# Designing a minibinder against a DUF4864 protein

The target is a DUF4864 domain-containing protein from Rhodobacterales.

Target sequence: MQFLSLFAAAALGIGALTLPGPALAEISAEMRVALQGAMLSYVDSVLVDGAYTYLDPTADEMRTVYPANVHPMIVTVGDDYFVCSEMVTETGEQVTADFLVREVEGEWTVVQALLNDRASLETAMSKDM

Starting binder: QNFFDRDKALLFFYINYIKQLDLEELFYFKEKILKRIKKRLSKENVEIFEKEFKKVLEERKKQ

Modelled complex:
Amino acid sequence: MQFLSLFAAAALGIGALTLPGPALAEISAEMRVALQGAMLSYVDSVLVDGAYTYLDPTADEMRTVYPANVHPMIVTVGDDYFVCSEMVTETGEQVTADFLVREVEGEWTVVQALLNDRASLETAMSKDM
Amino acid sequence: QNFFDRDKALLFFYINYIKQLDLEELFYFKEKILKRIKKRLSKENVEIFEKEFKKVLEERKKQ
């Protein structure tokens, strides 16, 4: 005569089924635009005469690139967000530009830029399950 | 002119960005970002951008 406890367990099971969805939650349209907006703001702040100059880890030299495209997908690694993009050289060579965005004092802010280093981001993603 | 124009590079970058947005994302862009974009562009390029933004917005409304 222990079936009353089974009904309680079934009710708790139903409640538990409503929790897993947010763990894989898609980023809302508002959040996506906020994160991408932070990247746009950062890029604008670092351009000199429309160009972005960085030390290229592959070539071991300074390179000059121009913003080209924003990827629509926001990448997550644990609790961290990356906004991904491409830049281009004057000759049209594509260079990846991926930005770690964090909330700093209530404002979404680029705190790290990975120029021509998508491979490091991809490695971190593979380790994050 | 053969010289690169920062204003044109930014213009095309922003146009390429809004072309990837759906209607809801365009709403948030309009509310949160549009004003800053217009401050960064020349007067001539603001007019071009707003024309493209209106075009993209109307295209999304038809879906």

Nothing here is measured in a laboratory: every structure and every effect on binding is a computed prediction.

## Round 1: F4->Y and Y14->P

The prediction places the binder replacements F4->Y and Y14->P far below the baseline, meaning the best design so far, here the starting binder.

In a binder loop, Y4 keeps the contact with target Y66 and adds V88. Binder Y14, in helix 1, only grazes target L40 and D44, so little direct contact is at stake. Proline, however, lacks the backbone NH that a helix needs. Distortion of helix 1 could explain why binder Q20 also loses its hold on target V70 and P72.

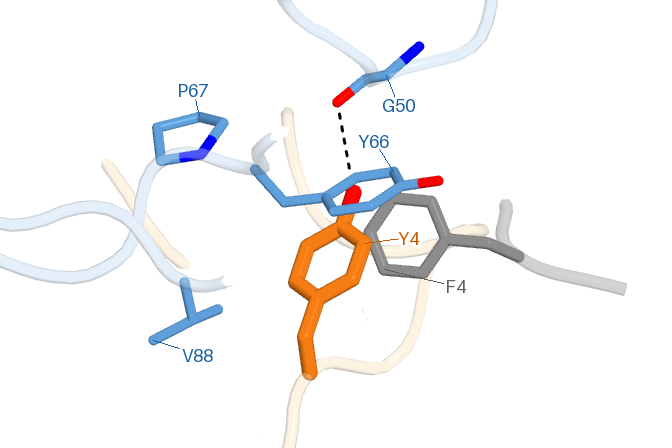
F4->Y near target Y66 and V88, with the old binder laid onto the new pose, the old side chain gray, the new one orange and target residues blue. The close-ups each come from a single predicted structure, whose polar contacts are dashed; the discussion ignores those that don't recur across predictions.

## Round 2: F13->V and E25->K

Introducing F13->V and E25->K is predicted to lower binding sharply.

The variant has no reliable placement, so we reason from the baseline. Binder F13, in helix 1, nestles among target M39, L40 and P67 through V70, a space valine would probably underfill. Binder E25, in helix 2, forms a salt bridge with target R32, which lysine would tend to repel.

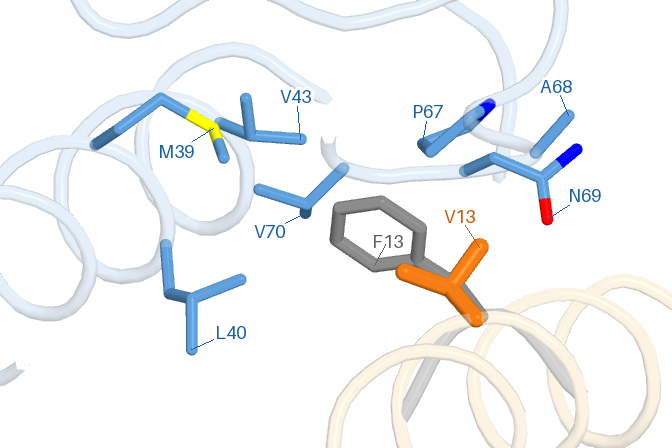
F13->V laid onto the baseline pose, among target M39, L40 and V70.

## Round 3: F13->N and R40->H

What F13->N with R40->H does to predicted binding is reduce it greatly.

No trustworthy complex emerges. Asparagine is small and polar, a poor match for the largely nonpolar site around binder F13. Histidine, short and mostly neutral, probably cannot preserve the salt bridge from binder R40, in helix 2, to target D44.

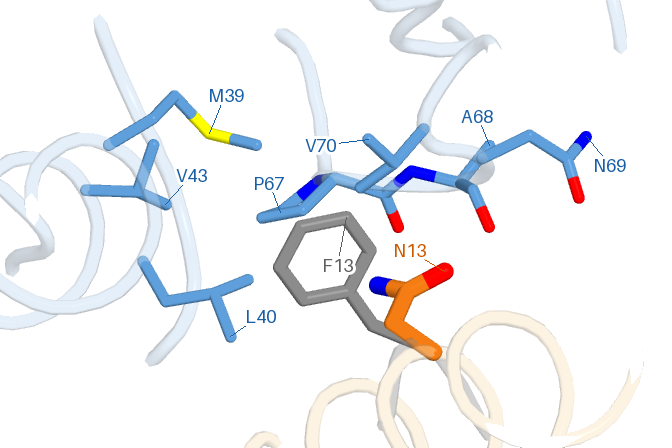
F13->N laid onto the baseline pose, with target M39, L40 and P67.

## Round 4: E24->D and R40->F

It would seem that E24->D with R40->F leaves computed affinity much lower.

How this variant sits is uncertain. Shortening binder E24, in helix 2, may withdraw it from target A29, while phenylalanine at binder position 40 offers target D44 no complementary charge.

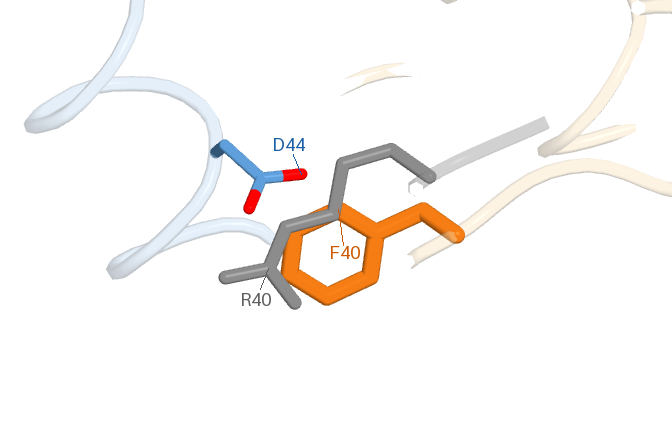
R40->F laid onto the baseline pose, beside target D44.

## Round 5: Y17->F and I18->V

Modelling puts Y17->F with I18->V far below the baseline.

Binder Y17, in helix 1, lies against target Q36, L40 and V70 and hydrogen-bonds to Q36, whereas binder I18 makes no lasting contact. The missing hydroxyl is a natural suspect, but the variant cannot be placed reliably, and valine could also disturb the binder's own packing.

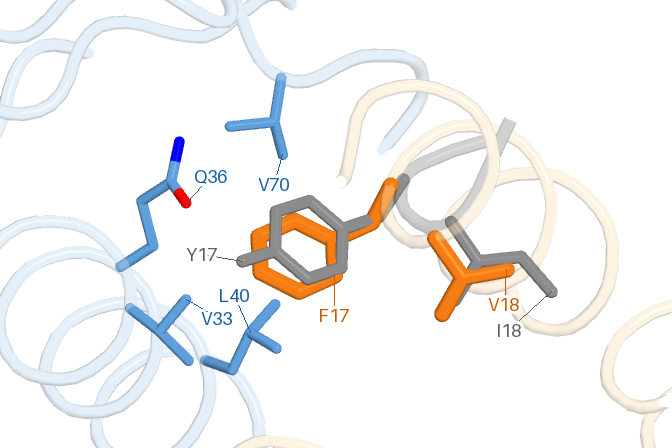
Y17->F and I18->V with target Q36, L40 and V70.

## Round 6: Y28->A and R40->K

Introducing Y28->A and R40->K is expected to weaken binding greatly.

Binder Y28, in helix 2, covers target A29, E30 and V33, and alanine no longer reaches A29. Binder K40 still touches target D44 but loses the salt bridge. Keeping a charge does not guarantee keeping the geometry of an ion pair.

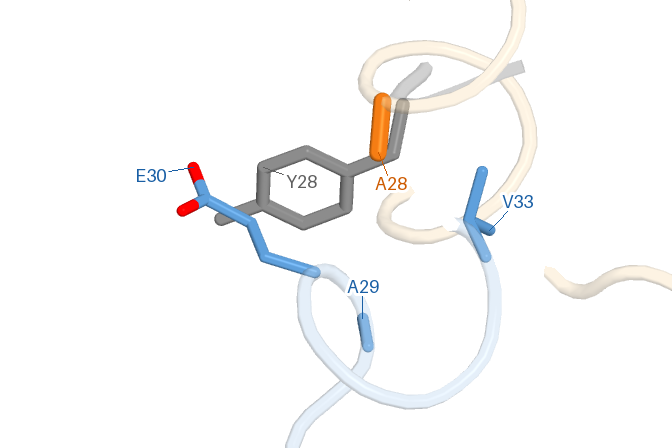
Y28->A with target A29, E30 and V33.

## Round 7: Q20->E and E25->K

The effect of Q20->E with E25->K on modelled binding is a steep reduction.

The variant finds no convincing position. Binder Q20, in helix 1, hydrogen-bonds to the backbone of target V70, and charged glutamate cannot act as a donor. Lysine at binder position 25 would again face the like charge of target R32.

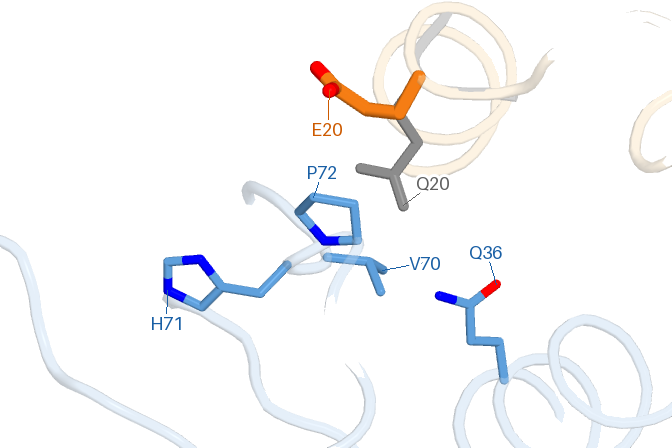
Q20->E laid onto the baseline pose, near target V70 and P72.

## Round 8: L10->N and F29->Y

It appears that L10->N with F29->Y leaves predicted affinity far lower.

Binder L10, in helix 1, only brushes target D44 and L47, as binder F29, in helix 2, does target V33. The variant's placement is unresolved, and these faint contacts do not explain the loss.

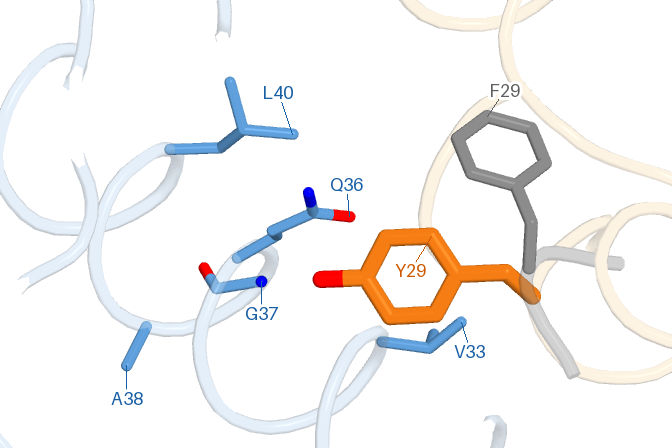
F29->Y with target V33, Q36 and G37.

## Round 9: Y17->L and Q20->Y

The calculation ranks Y17->L with Q20->Y far beneath the baseline.

Binder L17 still touches target Q36 and L40 but cannot hydrogen-bond through its side chain. Binder Y20 bonds to target H71 instead of V70. Nearby, binder F13 loses target A68 and N69, and binder N16 loses its bond to the A68 backbone, suggesting that helix 1 sits less snugly.

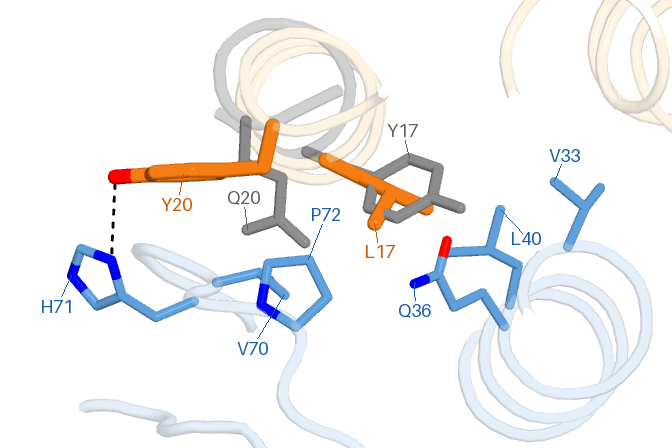
Y17->L and Q20->Y with target Q36, L40, H71 and P72.

## Round 10: Q20->T and I33->H

Introducing Q20->T and I33->H is predicted to raise binding, and both replacements enter the baseline.

Binder I33, in helix 2, rests on target V33 and G37. Histidine keeps the G37 contact and hydrogen-bonds to the V33 backbone, which the tiny glycine a turn away may leave accessible. Binder T20 gives up the bond to target V70 and only skims V70 and P72. The new bond may outweigh that loss, although neither replacement is tested alone.

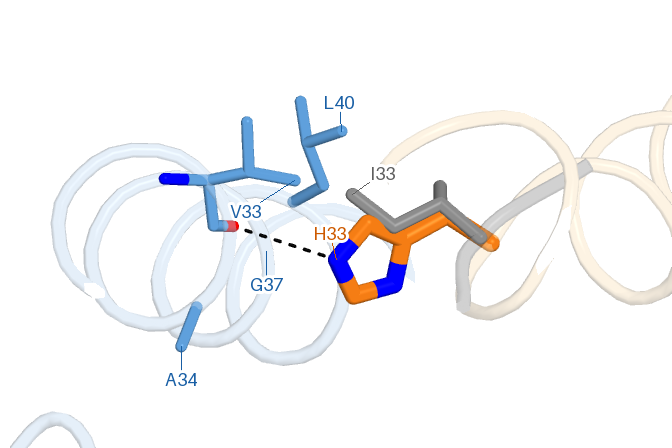
I33->H with target V33, A34 and G37.

## Round 11: Y17->T and T20->F

What Y17->T with T20->F does to computed binding, relative to the new baseline, is cut it severely.

Binder T17 keeps target L40 and bonds to N69, but lets go of Q36 and V70. Binder F20 now leans on target V70 and P72, apparently without making up for the lost tyrosine.

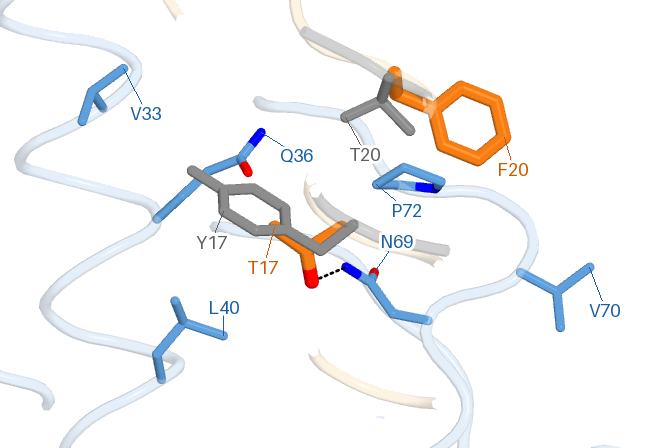
Y17->T and T20->F with target Q36, N69, V70 and P72.

## Round 12: F4->W and R40->L

It would seem that F4->W with R40->L leaves modelled affinity lower.

In this baseline, binder F4 touches target Y66 and V88, while tryptophan reaches only Y66. Binder L40 stays against target D44 without a salt bridge. Binder R6 gains a bond to the D44 backbone, which may cushion the loss.

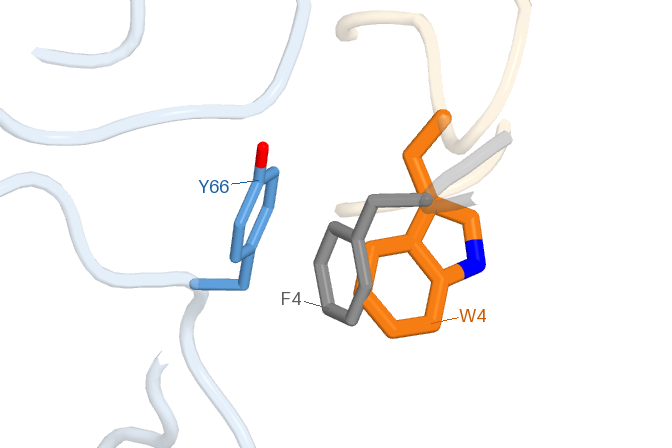
F4->W beside target Y66, with the old binder laid onto the new pose.

## Round 13: N2->S and E25->R

The prediction sets N2->S with E25->R far below the baseline.

No dependable complex results. Binder N2, in a loop, hardly meets target E90, so suspicion falls on binder position 25, where arginine, like lysine, would turn attraction to target R32 into repulsion.

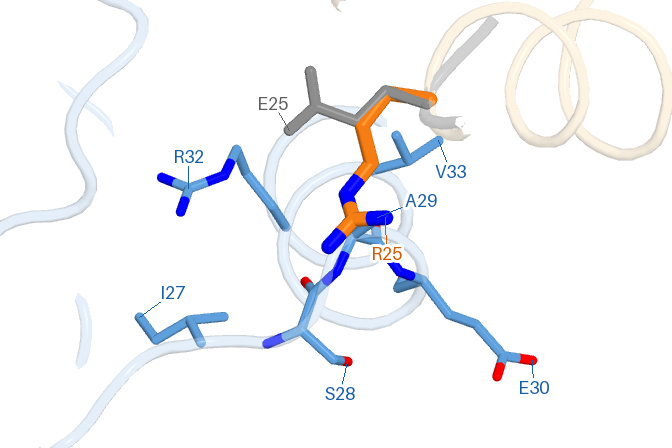
E25->R laid onto the baseline pose, near target A29, R32 and V33.

## Round 14: Y17->I and R36->Q

Introducing Y17->I and R36->Q is expected to reduce binding greatly.

Binder I17 touches target L40 and P72 but loses Q36 and V70. As with leucine, binder F13 also slips off target A68 and N69. Binder R36, in helix 2, gives up only faint contact with target G37 and S41, making the tyrosine the likelier loss.

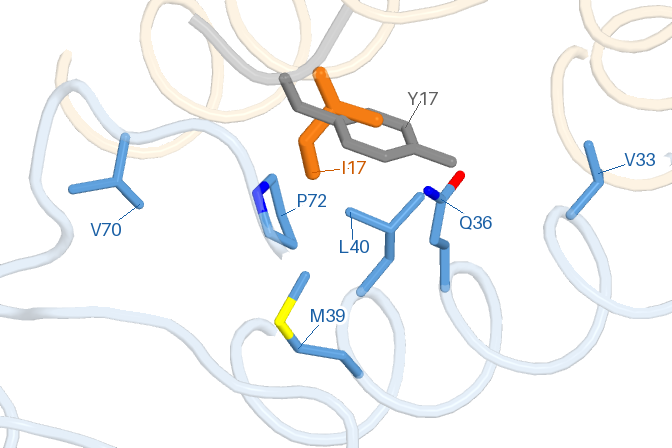
Y17->I with target Q36, L40, V70 and P72.

## Round 15: F13->Y and Y28->R

The predicted effect of F13->Y with Y28->R is a large drop in binding.

The variant cannot be positioned with confidence. A hydroxyl may crowd the site that binder F13 fills, and arginine removes the ring lying across target A29, E30 and V33. Either could be responsible.

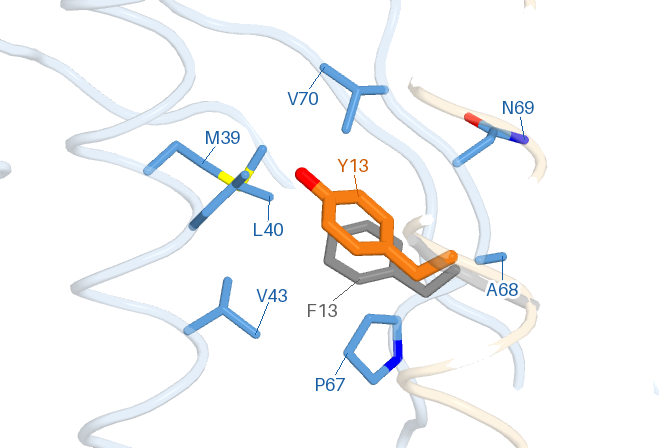
F13->Y laid onto the baseline pose, among target M39, V43 and P67.

## Round 16: Y17->H and E24->D

It appears that Y17->H with E24->D leaves computed affinity much lower.

Binder H17 touches target Q36 and V70 but loses the hydrogen bond and the L40 contact. Binder D24 scarcely reaches target A29, and the whole binder shifts. A smaller polar ring seems a poor substitute for tyrosine.

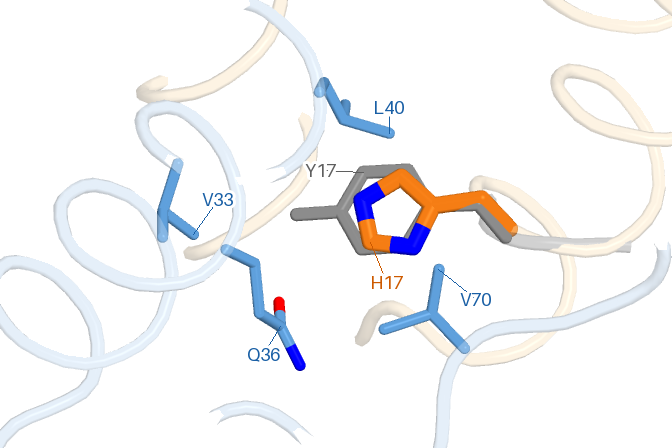
Y17->H with target Q36, L40 and V70.

## Round 17: F13->Y and Y17->G

Modelling places F13->Y with Y17->G far below the baseline.

Here binder Y13 keeps the phenylalanine's contacts, adds target V43 and hydrogen-bonds to target S85. Binder G17 bonds to target Q36 through its backbone, but all the ring's packing is gone, and glycine tends to destabilize helices. Those costs, or that of burying a hydroxyl, may outweigh the gains.

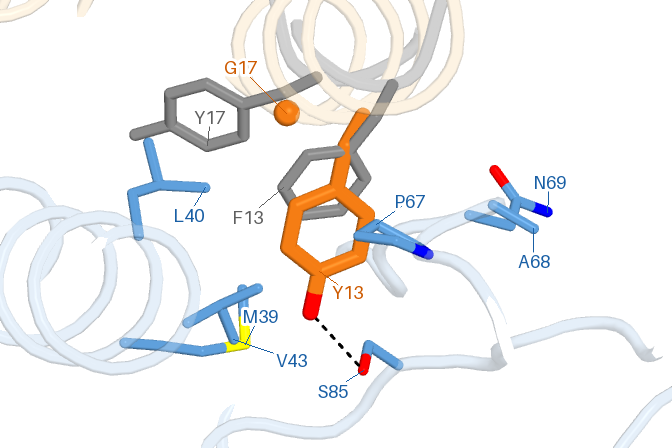
F13->Y and Y17->G with target M39, L40, V43 and S85.

## Round 18: D5->S and R6->K

Introducing D5->S and R6->K is predicted to strengthen binding, and both join the baseline.

Binder R6, in helix 1, engages target Y66 and E90. Lysine switches partners, lying against target D44 and L47 and forming both a salt bridge and a backbone hydrogen bond with D44. In the loop, binder D5 has no stable contact, while S5 grazes target D49 and G50, perhaps relieving repulsion from D49.

Binder A9, L10 and F12 also gain target G50, D44 and A68 respectively, though binder F13 loses N69. Together the replacements seem to seat helix 1 more closely.

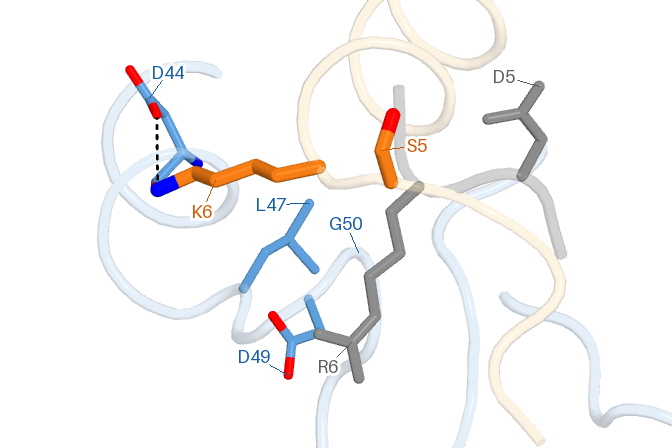
R6->K and D5->S near target D44, L47 and D49, with the old binder laid onto the new pose.

## Round 19: A9->V and F12->T

What A9->V with F12->T does to predicted binding is essentially nothing, so the baseline stands.

In helix 1, binder V9 keeps target G50 and adds P67, while binder T12 loses target A68. The gain and the loss may cancel, or both may be minor.

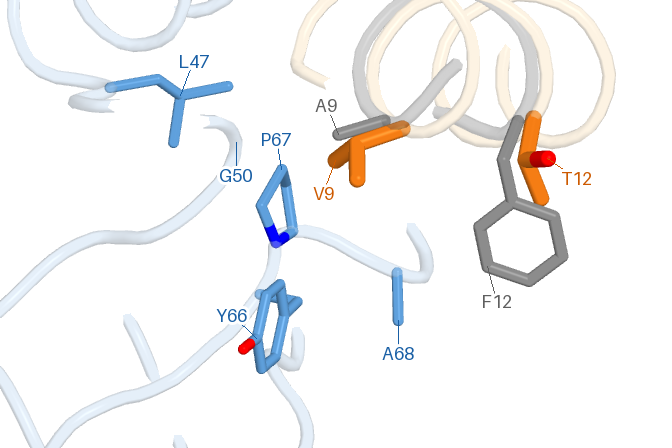
A9->V and F12->T with target G50, P67 and A68.

## The final design

The best design carries D5->S, R6->K, Q20->T and I33->H. It is predicted to bind far better than the starting binder, and its interface is modelled with confidence.

Final binder: QNFFSKDKALLFFYINYIKTLDLEELFYFKEKHLKRIKKRLSKENVEIFEKEFKKVLEERKKQ

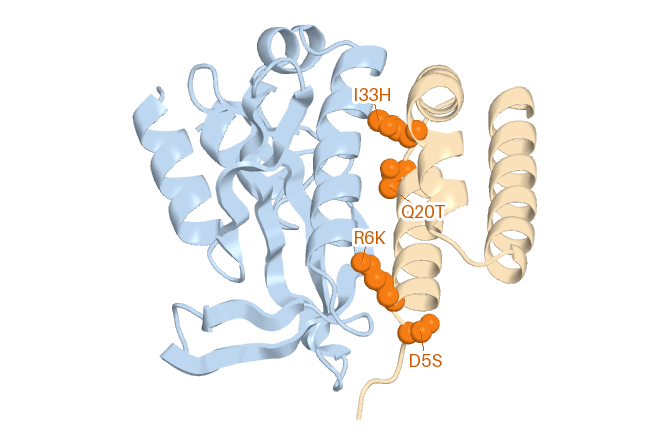
The final complex, with the target pale blue, the binder pale orange and side chains that differ from the start as orange spheres.

## What this target wants from a binder

Because the replacements come in pairs, preferences at single positions are inferences.

On binder helix 1, the predictions favor phenylalanine at 13, between target M39, L40 and V43 and the strand carrying P67 to V70. They favor tyrosine at 17, whose ring covers target L40 and V70 while it hydrogen-bonds to Q36. Lysine at 6, accompanied by serine at 5, suits the target surface from D44 to G50.

On binder helix 2, they favor glutamate at 25 opposite target R32, arginine at 40 opposite target D44, and tyrosine at 28 across target A29, E30 and V33. Histidine at 33, accompanied by threonine at 20 in helix 1, adds a bond to the target backbone.

The predictions argue against proline or glycine in the middle of binder helix 1, a positive charge at 25, and giving up F13, Y17 or R40, even for similar side chains or in exchange for new contacts elsewhere.